Binder positions and predicted affinity on a bacterial chaperone protein

What surface does the binder cover? The target is a chaperone protein from Hyphomicrobiales, and the sequence used may be only one domain of it. The covered surface combines strands, one of which offers its backbone for pairing, with a loop rich in proline and aromatic residues. Greasy patches lie beside polar and positively charged side chains. The binder is a 65-residue minibinder that meets this surface with two helices and a short strand between them. The structures and binding effects described here are all computed; none has been measured.

Target sequence: MNVAMSVSLEESVKGGEKRVRLPTGKELNVKIPAGVTEGQQIRLRGQGESAQGHPPGDLLITIGIAPHPYFKVEGADLRIDLPVTLYEAVLGGKVRVSTLGNAVELSVPKNTSSGRTFRLKGKGLPKAGGTGDLFVTVRIMLPDGNDAELEALMEKWRDQHPYNPRSGLG
Starting binder sequence: SNARFMEALREWLERMFGKGIFIAESIRDYLEEAMREYRFSEEEQAQVMRWFDEYKRLAEARRRQ

In silico complex, binder last:
């Protein structure tokens, strides 16, 4: 008997027990190994279908890792966007970054533009011989709403500090 | 926005229902939890559940043949 089940990305990394209900109505607790990967099969001896007069065969569970809204999976590596404030981008600062494990602090350099990517070594998914990495891409966010003081500052800056981020567009 | 996540969910549902016999309750529970946690609009939720129902129906029809 072959059955597919879903696990979250977090569950795939740390493992644990997950209750599943088979199409037959039977409920089981399935032990999910830590580091399970997409398409990996877990065998439960004697938990399959029974034919009349025959003992039940094995149950094969195929793991499907559900998509995550924030972590984009690329092989063993992960990618995430990191929203930062305007002043963190200009002045630099330490910014808390979620990982599948403990959160970490990332030092954002002064004058960091959106699109700059930082590598958090070993914060990705398990792989043969180690762990992949988490790649963190900065996304500068303006504050909600309008701010007259900020607008006035920008008018002054525009007049005195011209620059053209699109000069390379073709 | 939820558009990229919704497309990933659709592709995942297609793969899960294409693999064999499914634990539909487990998949539905994940979808409902994810849509709640990430605050999908009513329209977004309806679309995801339409995909779920469609793929489930197709998988059930294949098994009957």
């Amino acid at each position: 008997m072959n059955v597919a089940m879903s696990v979250s990305l977090e569950e795939s990394v740390k493992g644990g027990e997950k209750r599943v209900r088979l199409p037959t109505g039977k409920e089981l607790n399935v032990k999910i190994p830590a580091g399970v990967t997409e398409g990996q099969q877990i065998r439960l001896r004697g938990q399959g279908e029974s034919a009349q007069g025959h003992p039940p065969g094995d149950l094969l569970i195929t793991i499907g890792i559900a998509p995550h809204p924030y972590f984009k999976v690329e092989g063993a590596d992960l990618r995430i966007d990191l929203p930062v404030t305007l002043y963190e981008a200009v002045l630099g600062g330490k910014v808390r970054v979620s990982t599948l494990g403990n959160a970490v602090e990332l030092s954002v350099p002064k004058n960091t533009s959106s699109g700059r990517t930082f590598r958090l070594k070993g914060k990705g998914l398990p792989k043969a011989g180690g762990t992949g990495d988490l790649f963190v891409t900065v996304r500068i966010m303006l504050p909600d709403g309008n701010d007259a003081e900020l607008e006035a500052l920008m008018e002054k800056w525009r007049d005195q500090h011209p620059y053209n981020p699109r000069s390379g567009l073709g | 926005s939820n558009a990229r996540f919704m497309e990933a969910l659709r592709e995942w549902l297609e793969r899960m229902f294409g693999k064999g016999i499914f634990i539909a309750e487990s998949i539905r529970d994940y979808l409902e939890e994810a849509m709640r946690e990430y605050r999908f609009s009513e329209e977004e939720q309806a679309q995801v559940m339409r995909w779920f129902d469609e793929y489930k129906r197709l998988a059930e029809a294949r098994r009957r043949q």

How does the starting design sit on that surface? In the model, the binder's first helix places F5, A8, L9 and W12 against the target's loop around P67, while M16 reaches the target's A4, M5, S6 and G64. The binder's strand pairs with the target at A4, and I23 packs against V3, M5 and V20. On the second helix, E25 forms a salt bridge with the target's R21, S26 and Y30 form hydrogen bonds, and Y38 rests on P69 and Y70. This design is the first parent.

Is Y30S likely to be harmful to binding? No, it is likely beneficial, and the mutant becomes the parent. Y30, on the binder's second helix, packs on the target's A66 and hydrogen-bonds to the backbone of P67. S30 gives up both contacts and hydrogen-bonds to the target's S6 instead. Nearby, S26 now packs on S6, and the backbone of E37 bonds to Y70. A small polar side chain may simply suit this spot better than a bulky ring.

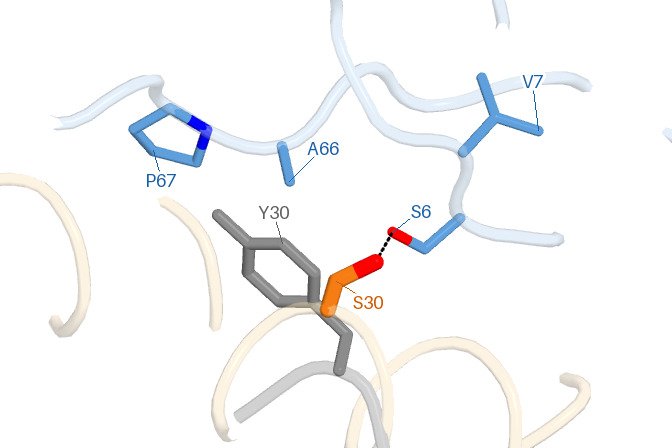
Close-up of Y30S, with the old side chain in gray, the new one in orange and the target's S6, V7, A66 and P67 in blue. Each close-up shows one of several predicted models, with close polar atoms joined by dashes; the discussion ignores those that don't recur across predictions.

Explain what I21G does to the binding of the binder. It is predicted to leave binding about unchanged, so the parent stays. I21, on the binder's strand, packs on the target's V3 and P23 and pairs through its backbone with A4. G21 has no side chain to pack, yet the backbone pairing remains. The inference is that the pairing matters more here than the greasy contact.

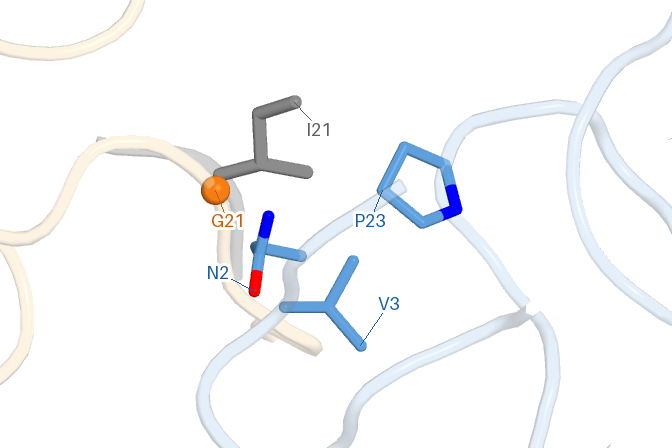
Close-up of I21G beside the target's N2, V3 and P23.

Predict the direction in which I23L shifts affinity for the target. Sharply downward; affinity likely drops a great deal, and the parent is kept. I23, also on the binder's strand, packs on the target's V3, M5 and V20. L23 keeps V3, V20 and the backbone pairing with A4, loses M5, and picks up L22 and P23. Elsewhere, I21 no longer packs on P23, nor S26 on S6. Leucine is as greasy as isoleucine but shaped differently, which may matter in this spot, though the contacts alone hardly account for so large a drop.

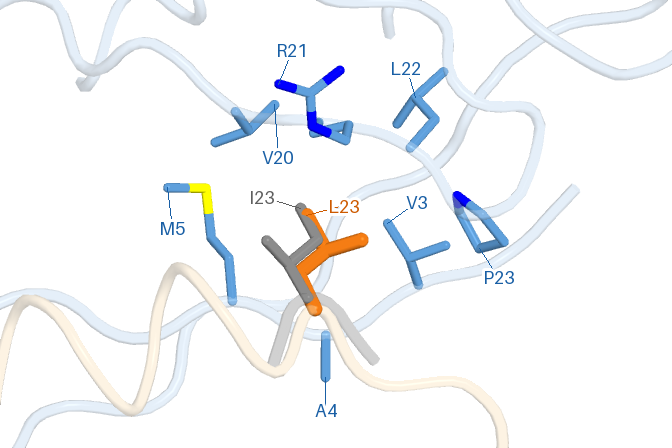
Close-up of I23L with the target's V3, A4, M5, V20, R21, L22 and P23.

Predict the consequence of I23H for target engagement. Probably weaker engagement, so the parent stays. H23 still pairs with the target's A4 and packs on M5 and V20, but its contact with V3 is gone. A polar ring is likely a poorer partner than isoleucine for these greasy neighbors.

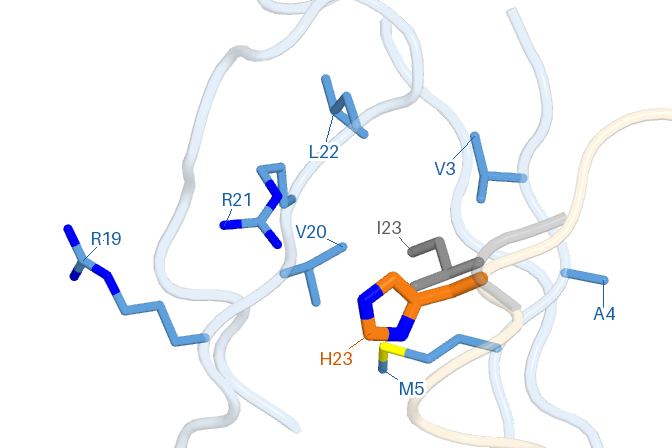
Close-up of I23H with the target's V3, A4, M5, R19, V20, R21 and L22.

Is S30A/Y38F likely to be harmful to binding? Yes, likely very harmful, and the parent is unchanged. Both positions lie on the binder's second helix. S30 hydrogen-bonds to the target's S6; A30 cannot, and only grazes S6 and A66. F38 packs on P69 and Y70 just as Y38 does, but without the hydroxyl. The backbone bond from E37 to Y70 also disappears. Lost polarity may contribute, but the trial cannot say which mutation matters more.

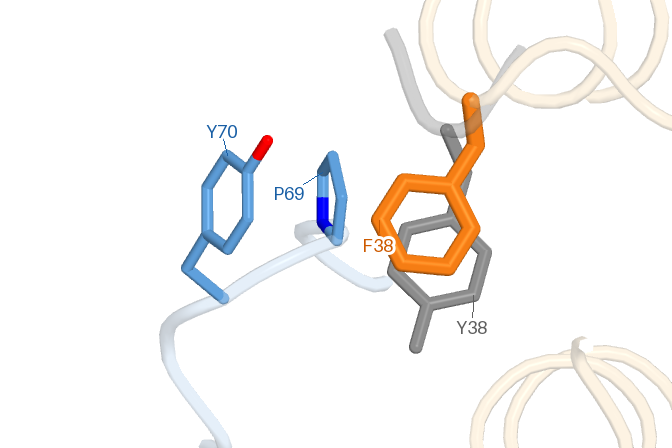
Close-up of Y38F, from the double mutant, beside the target's P69 and Y70.

Explain what I23T/Y38W does to the binding of the binder. It is predicted to impair binding severely, so the parent stays. I23 packs on the target's V3, M5 and V20, and Y38 on P69 and Y70. For the double mutant the model settles on no reliable placement, so there are no new contacts to interpret. Threonine is smaller and more polar than isoleucine, which may hurt, but the blame cannot be divided between the two mutations here.

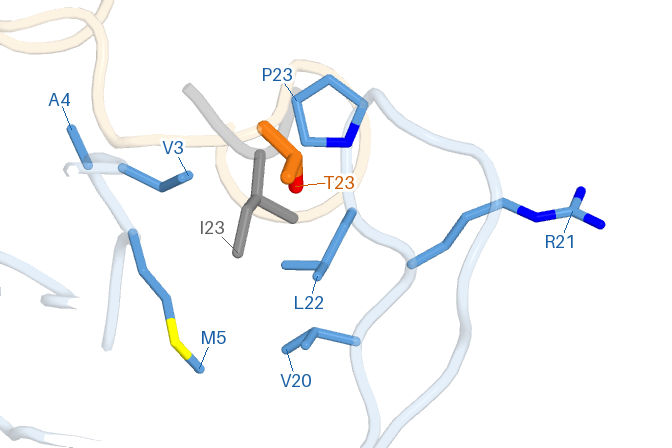
Close-up of I23T laid onto the earlier design's pose, with the target's V3, A4, M5, V20, R21, L22 and P23.

Predict the direction in which S26T/E37I shifts affinity for the target. Upward; affinity likely rises, and the double mutant becomes the parent. Both positions are on the binder's second helix. T26 keeps the hydrogen bond to the backbone of S6 and adds packing on M5 and K18. I37 trades a backbone bond to Y70 for packing on P69 and Y70. The binder's K19 also gains a salt bridge with the target's E38. Extra greasy contact is a plausible reason, though the two mutations are not separated.

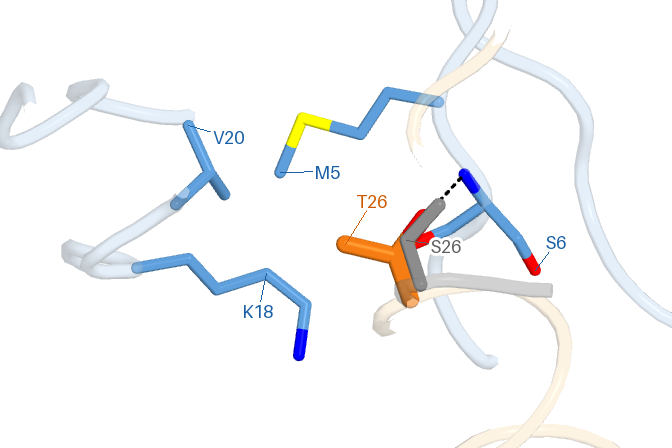
Close-up of S26T, from the double mutant, with the target's M5, S6, K18 and V20.

Predict the consequence of I21D/Y38W for target engagement. Probably no real change in engagement, so the parent stays. D21 still touches the target's V3 and P23 and keeps the backbone pairing with A4, while W38 packs on P69 and Y70 as Y38 does. Position 21 again seems forgiving, perhaps because its pairing survives. Tryptophan at 38 also looks tolerable in this parent, which casts some suspicion on I23T in the earlier pair, although the parent has changed since.

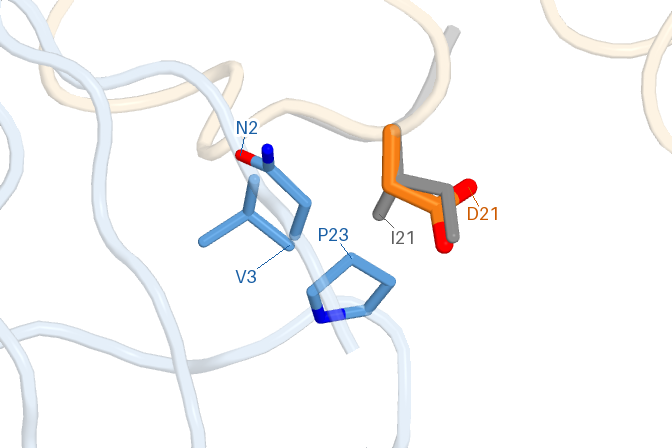
Close-up of I21D, from the double mutant, with the target's N2, V3 and P23.

Is F5L/I21F likely to be harmful to binding? Yes, likely very harmful, and the parent is kept. F5, on the binder's first helix, packs on the target's P67, H68 and P69; L5 holds no steady contact there. F21 keeps what I21 had and adds M1. The salt bridge between the binder's K19 and the target's E38 is lost. Losing the aromatic ring at position 5 is a reasonable suspect, but the pair does not isolate it.

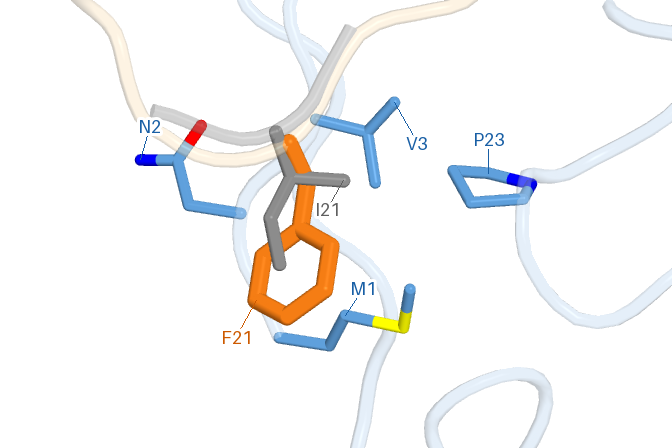
Close-up of I21F, from the double mutant, with the target's M1, N2, V3 and P23.

Explain what S30Y does to the binding of the binder. It is predicted to impair binding severely, so the parent stays. Y30 regains packing on the target's A66 and P67 and the hydrogen bond to the backbone of P67, but the bond to S6 goes. Around it, T26 loses M5, I37 loses P69, and K19 loses its salt bridge with E38. The larger side chain may be disturbing its neighbors' contacts.

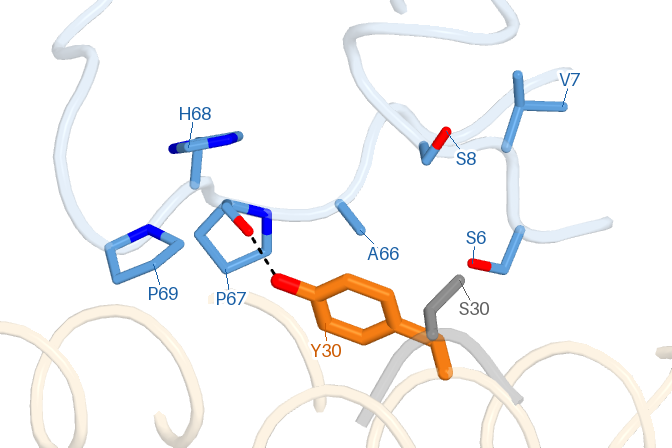
Close-up of S30Y with the target's S6, V7, S8, A66, P67, H68 and P69.

Predict the direction in which F22Y/I27T shifts affinity for the target. Steeply downward; affinity likely falls far, and the parent is unchanged. F22 is on the binder's strand and I27 on its second helix, and both make only light contact with the target. In the mutant the whole pose shifts: Y22 pairs through its backbone with A4 and packs on P23, while M16 loses M5 and S6. T27 still makes only light contact. The shift may explain the loss, but not which mutation causes it.

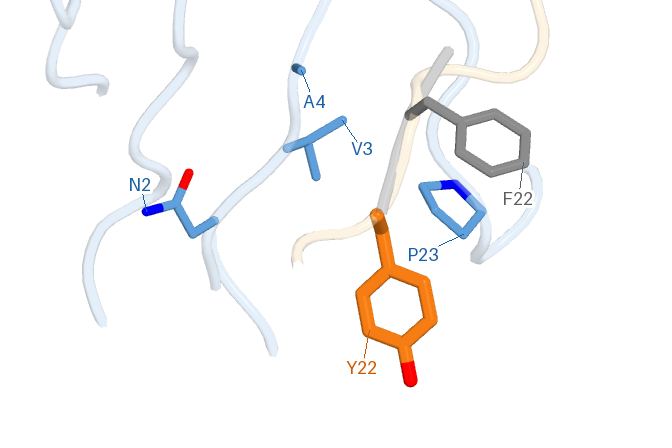
Close-up of F22Y, from the double mutant, with the target's N2, V3, A4 and P23.

Predict the consequence of F22Y/E33Y for target engagement. Probably little or no change, so the parent stays. Y22 touches the target as lightly as F22 does. E33, on the second helix, sits near the target's E10, where like charges repel; Y33 removes that charge, packs on S8 and E10, and hydrogen-bonds to E10. Against this, K19 loses its salt bridge with E38, and I37 swaps Y70 for H68. These gains and losses may offset each other. F22Y looks tolerable here, so I27T becomes the likelier problem in the previous pair, though this is not proven.

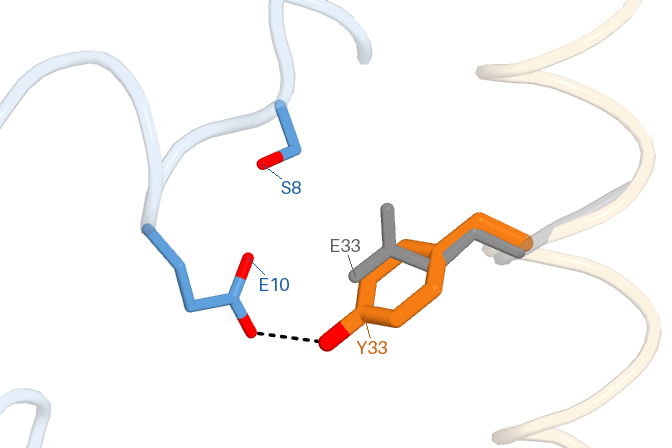
Close-up of E33Y, from the double mutant, beside the target's S8 and E10.

Is M16G likely to be harmful to binding? Yes, likely very harmful, and the parent is kept. M16, on the binder's first helix, packs on the target's A4, M5, S6 and G64. Glycine has no side chain to fill that space, and the model finds no dependable pose. Loss of this greasy contact is the likely reason.

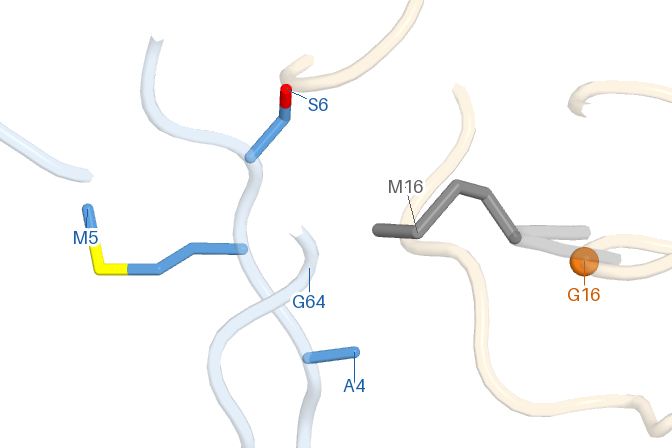
Close-up of M16G with the target's A4, M5, S6 and G64.

Explain what L9A does to the binding of the binder. It is predicted to enhance binding, and the mutant becomes the parent. L9, on the first helix, packs on the target's P67, which A9 hardly reaches. In exchange, R4 hydrogen-bonds to the backbone of H68 and P69, and W12 also packs on I65. Some contacts fade: M16 with S6, K19 with E38, and I37 with P69. The smaller side chain may let its neighbors settle closer, but this is only an inference.

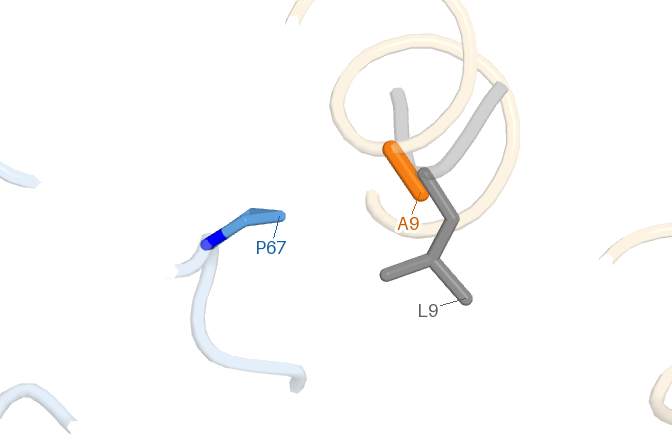
Close-up of L9A beside the target's P67.

Predict the direction in which S30R shifts affinity for the target. Strongly downward; affinity likely drops a great deal, so the parent stays. S30 hydrogen-bonds to the target's S6. With R30 the model gives no trustworthy pose, so no new contacts can be read. A long, charged side chain probably fits poorly where a small one sits well.

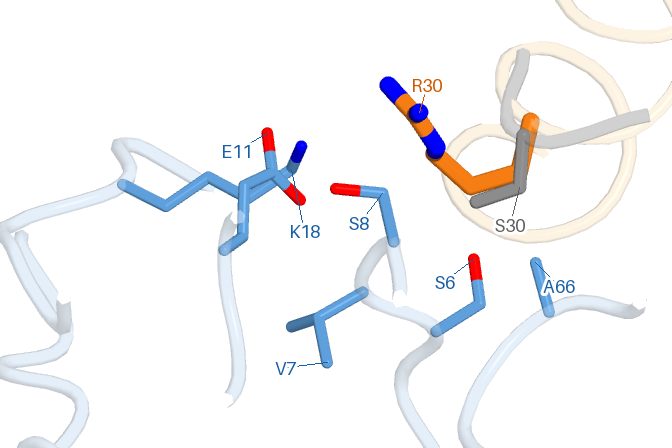
Close-up of S30R with the target's S6, V7, S8, E11, K18 and A66.

Predict the consequence of F40A for target engagement. Probably weaker engagement, so the parent stays. F40, in the loop after the binder's second helix, packs on the target's P69; A40 has no steady contact. R4 loses its bonds to the backbone of H68 and P69, and F5 loses H68. M16 regains S6, and I37 regains P69 and a backbone bond to Y70, but this does not appear to compensate. Losing a large aromatic side chain beside a proline is the likely cause.

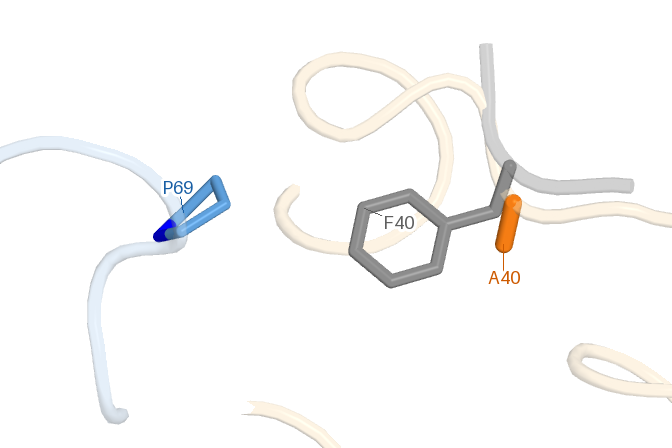
Close-up of F40A beside the target's P69.

Which design is the best overall? It is the parent carrying Y30S, S26T/E37I and L9A, and it is predicted to bind far better than the starting design.

Final binder sequence: SNARFMEAAREWLERMFGKGIFIAETIRDSLEEAMRIYRFSEEEQAQVMRWFDEYKRLAEARRRQ

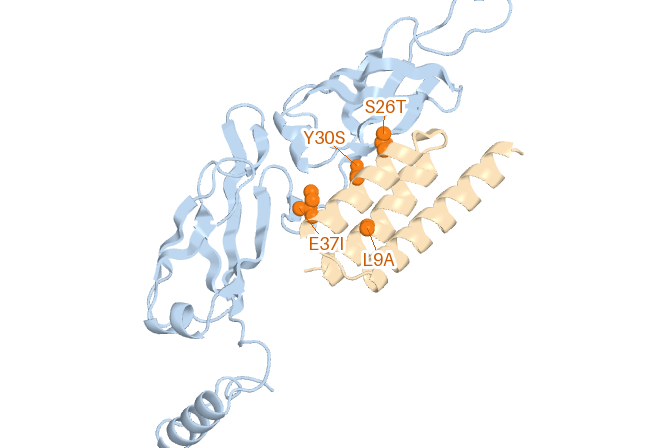
The whole final complex, with the target in pale blue, the binder in pale orange and the side chains that differ from the start shown as orange spheres.

What does this target want from a binder? The predictions favor aromatic side chains over the loop from P67 to Y70. The binder's F40 appears to matter there, and F5 probably does too, though it was changed only alongside I21F. At position 38 tyrosine works and tryptophan seems tolerable, while phenylalanine was tried only together with S30A. W12 also packs on this region but was never varied.

Beside the target's strands, the predictions favor greasy side chains that fit: methionine at 16 and isoleucine at 23, where leucine and histidine both look worse and threonine fell in a failed pair. Position 21 appears to need its backbone pairing with A4 more than any particular side chain, since glycine and, in a pair, aspartate are tolerated.

Position 30 favors a small polar residue. Serine is predicted to beat tyrosine and arginine, and alanine fared badly in a pair. Alanine at 9 is favored over leucine, and threonine at 26 with isoleucine at 37 helps as a pair. What to avoid, then, is bulk or charge at 30, a poor fit at 23, and the loss of large side chains at 16 and 40.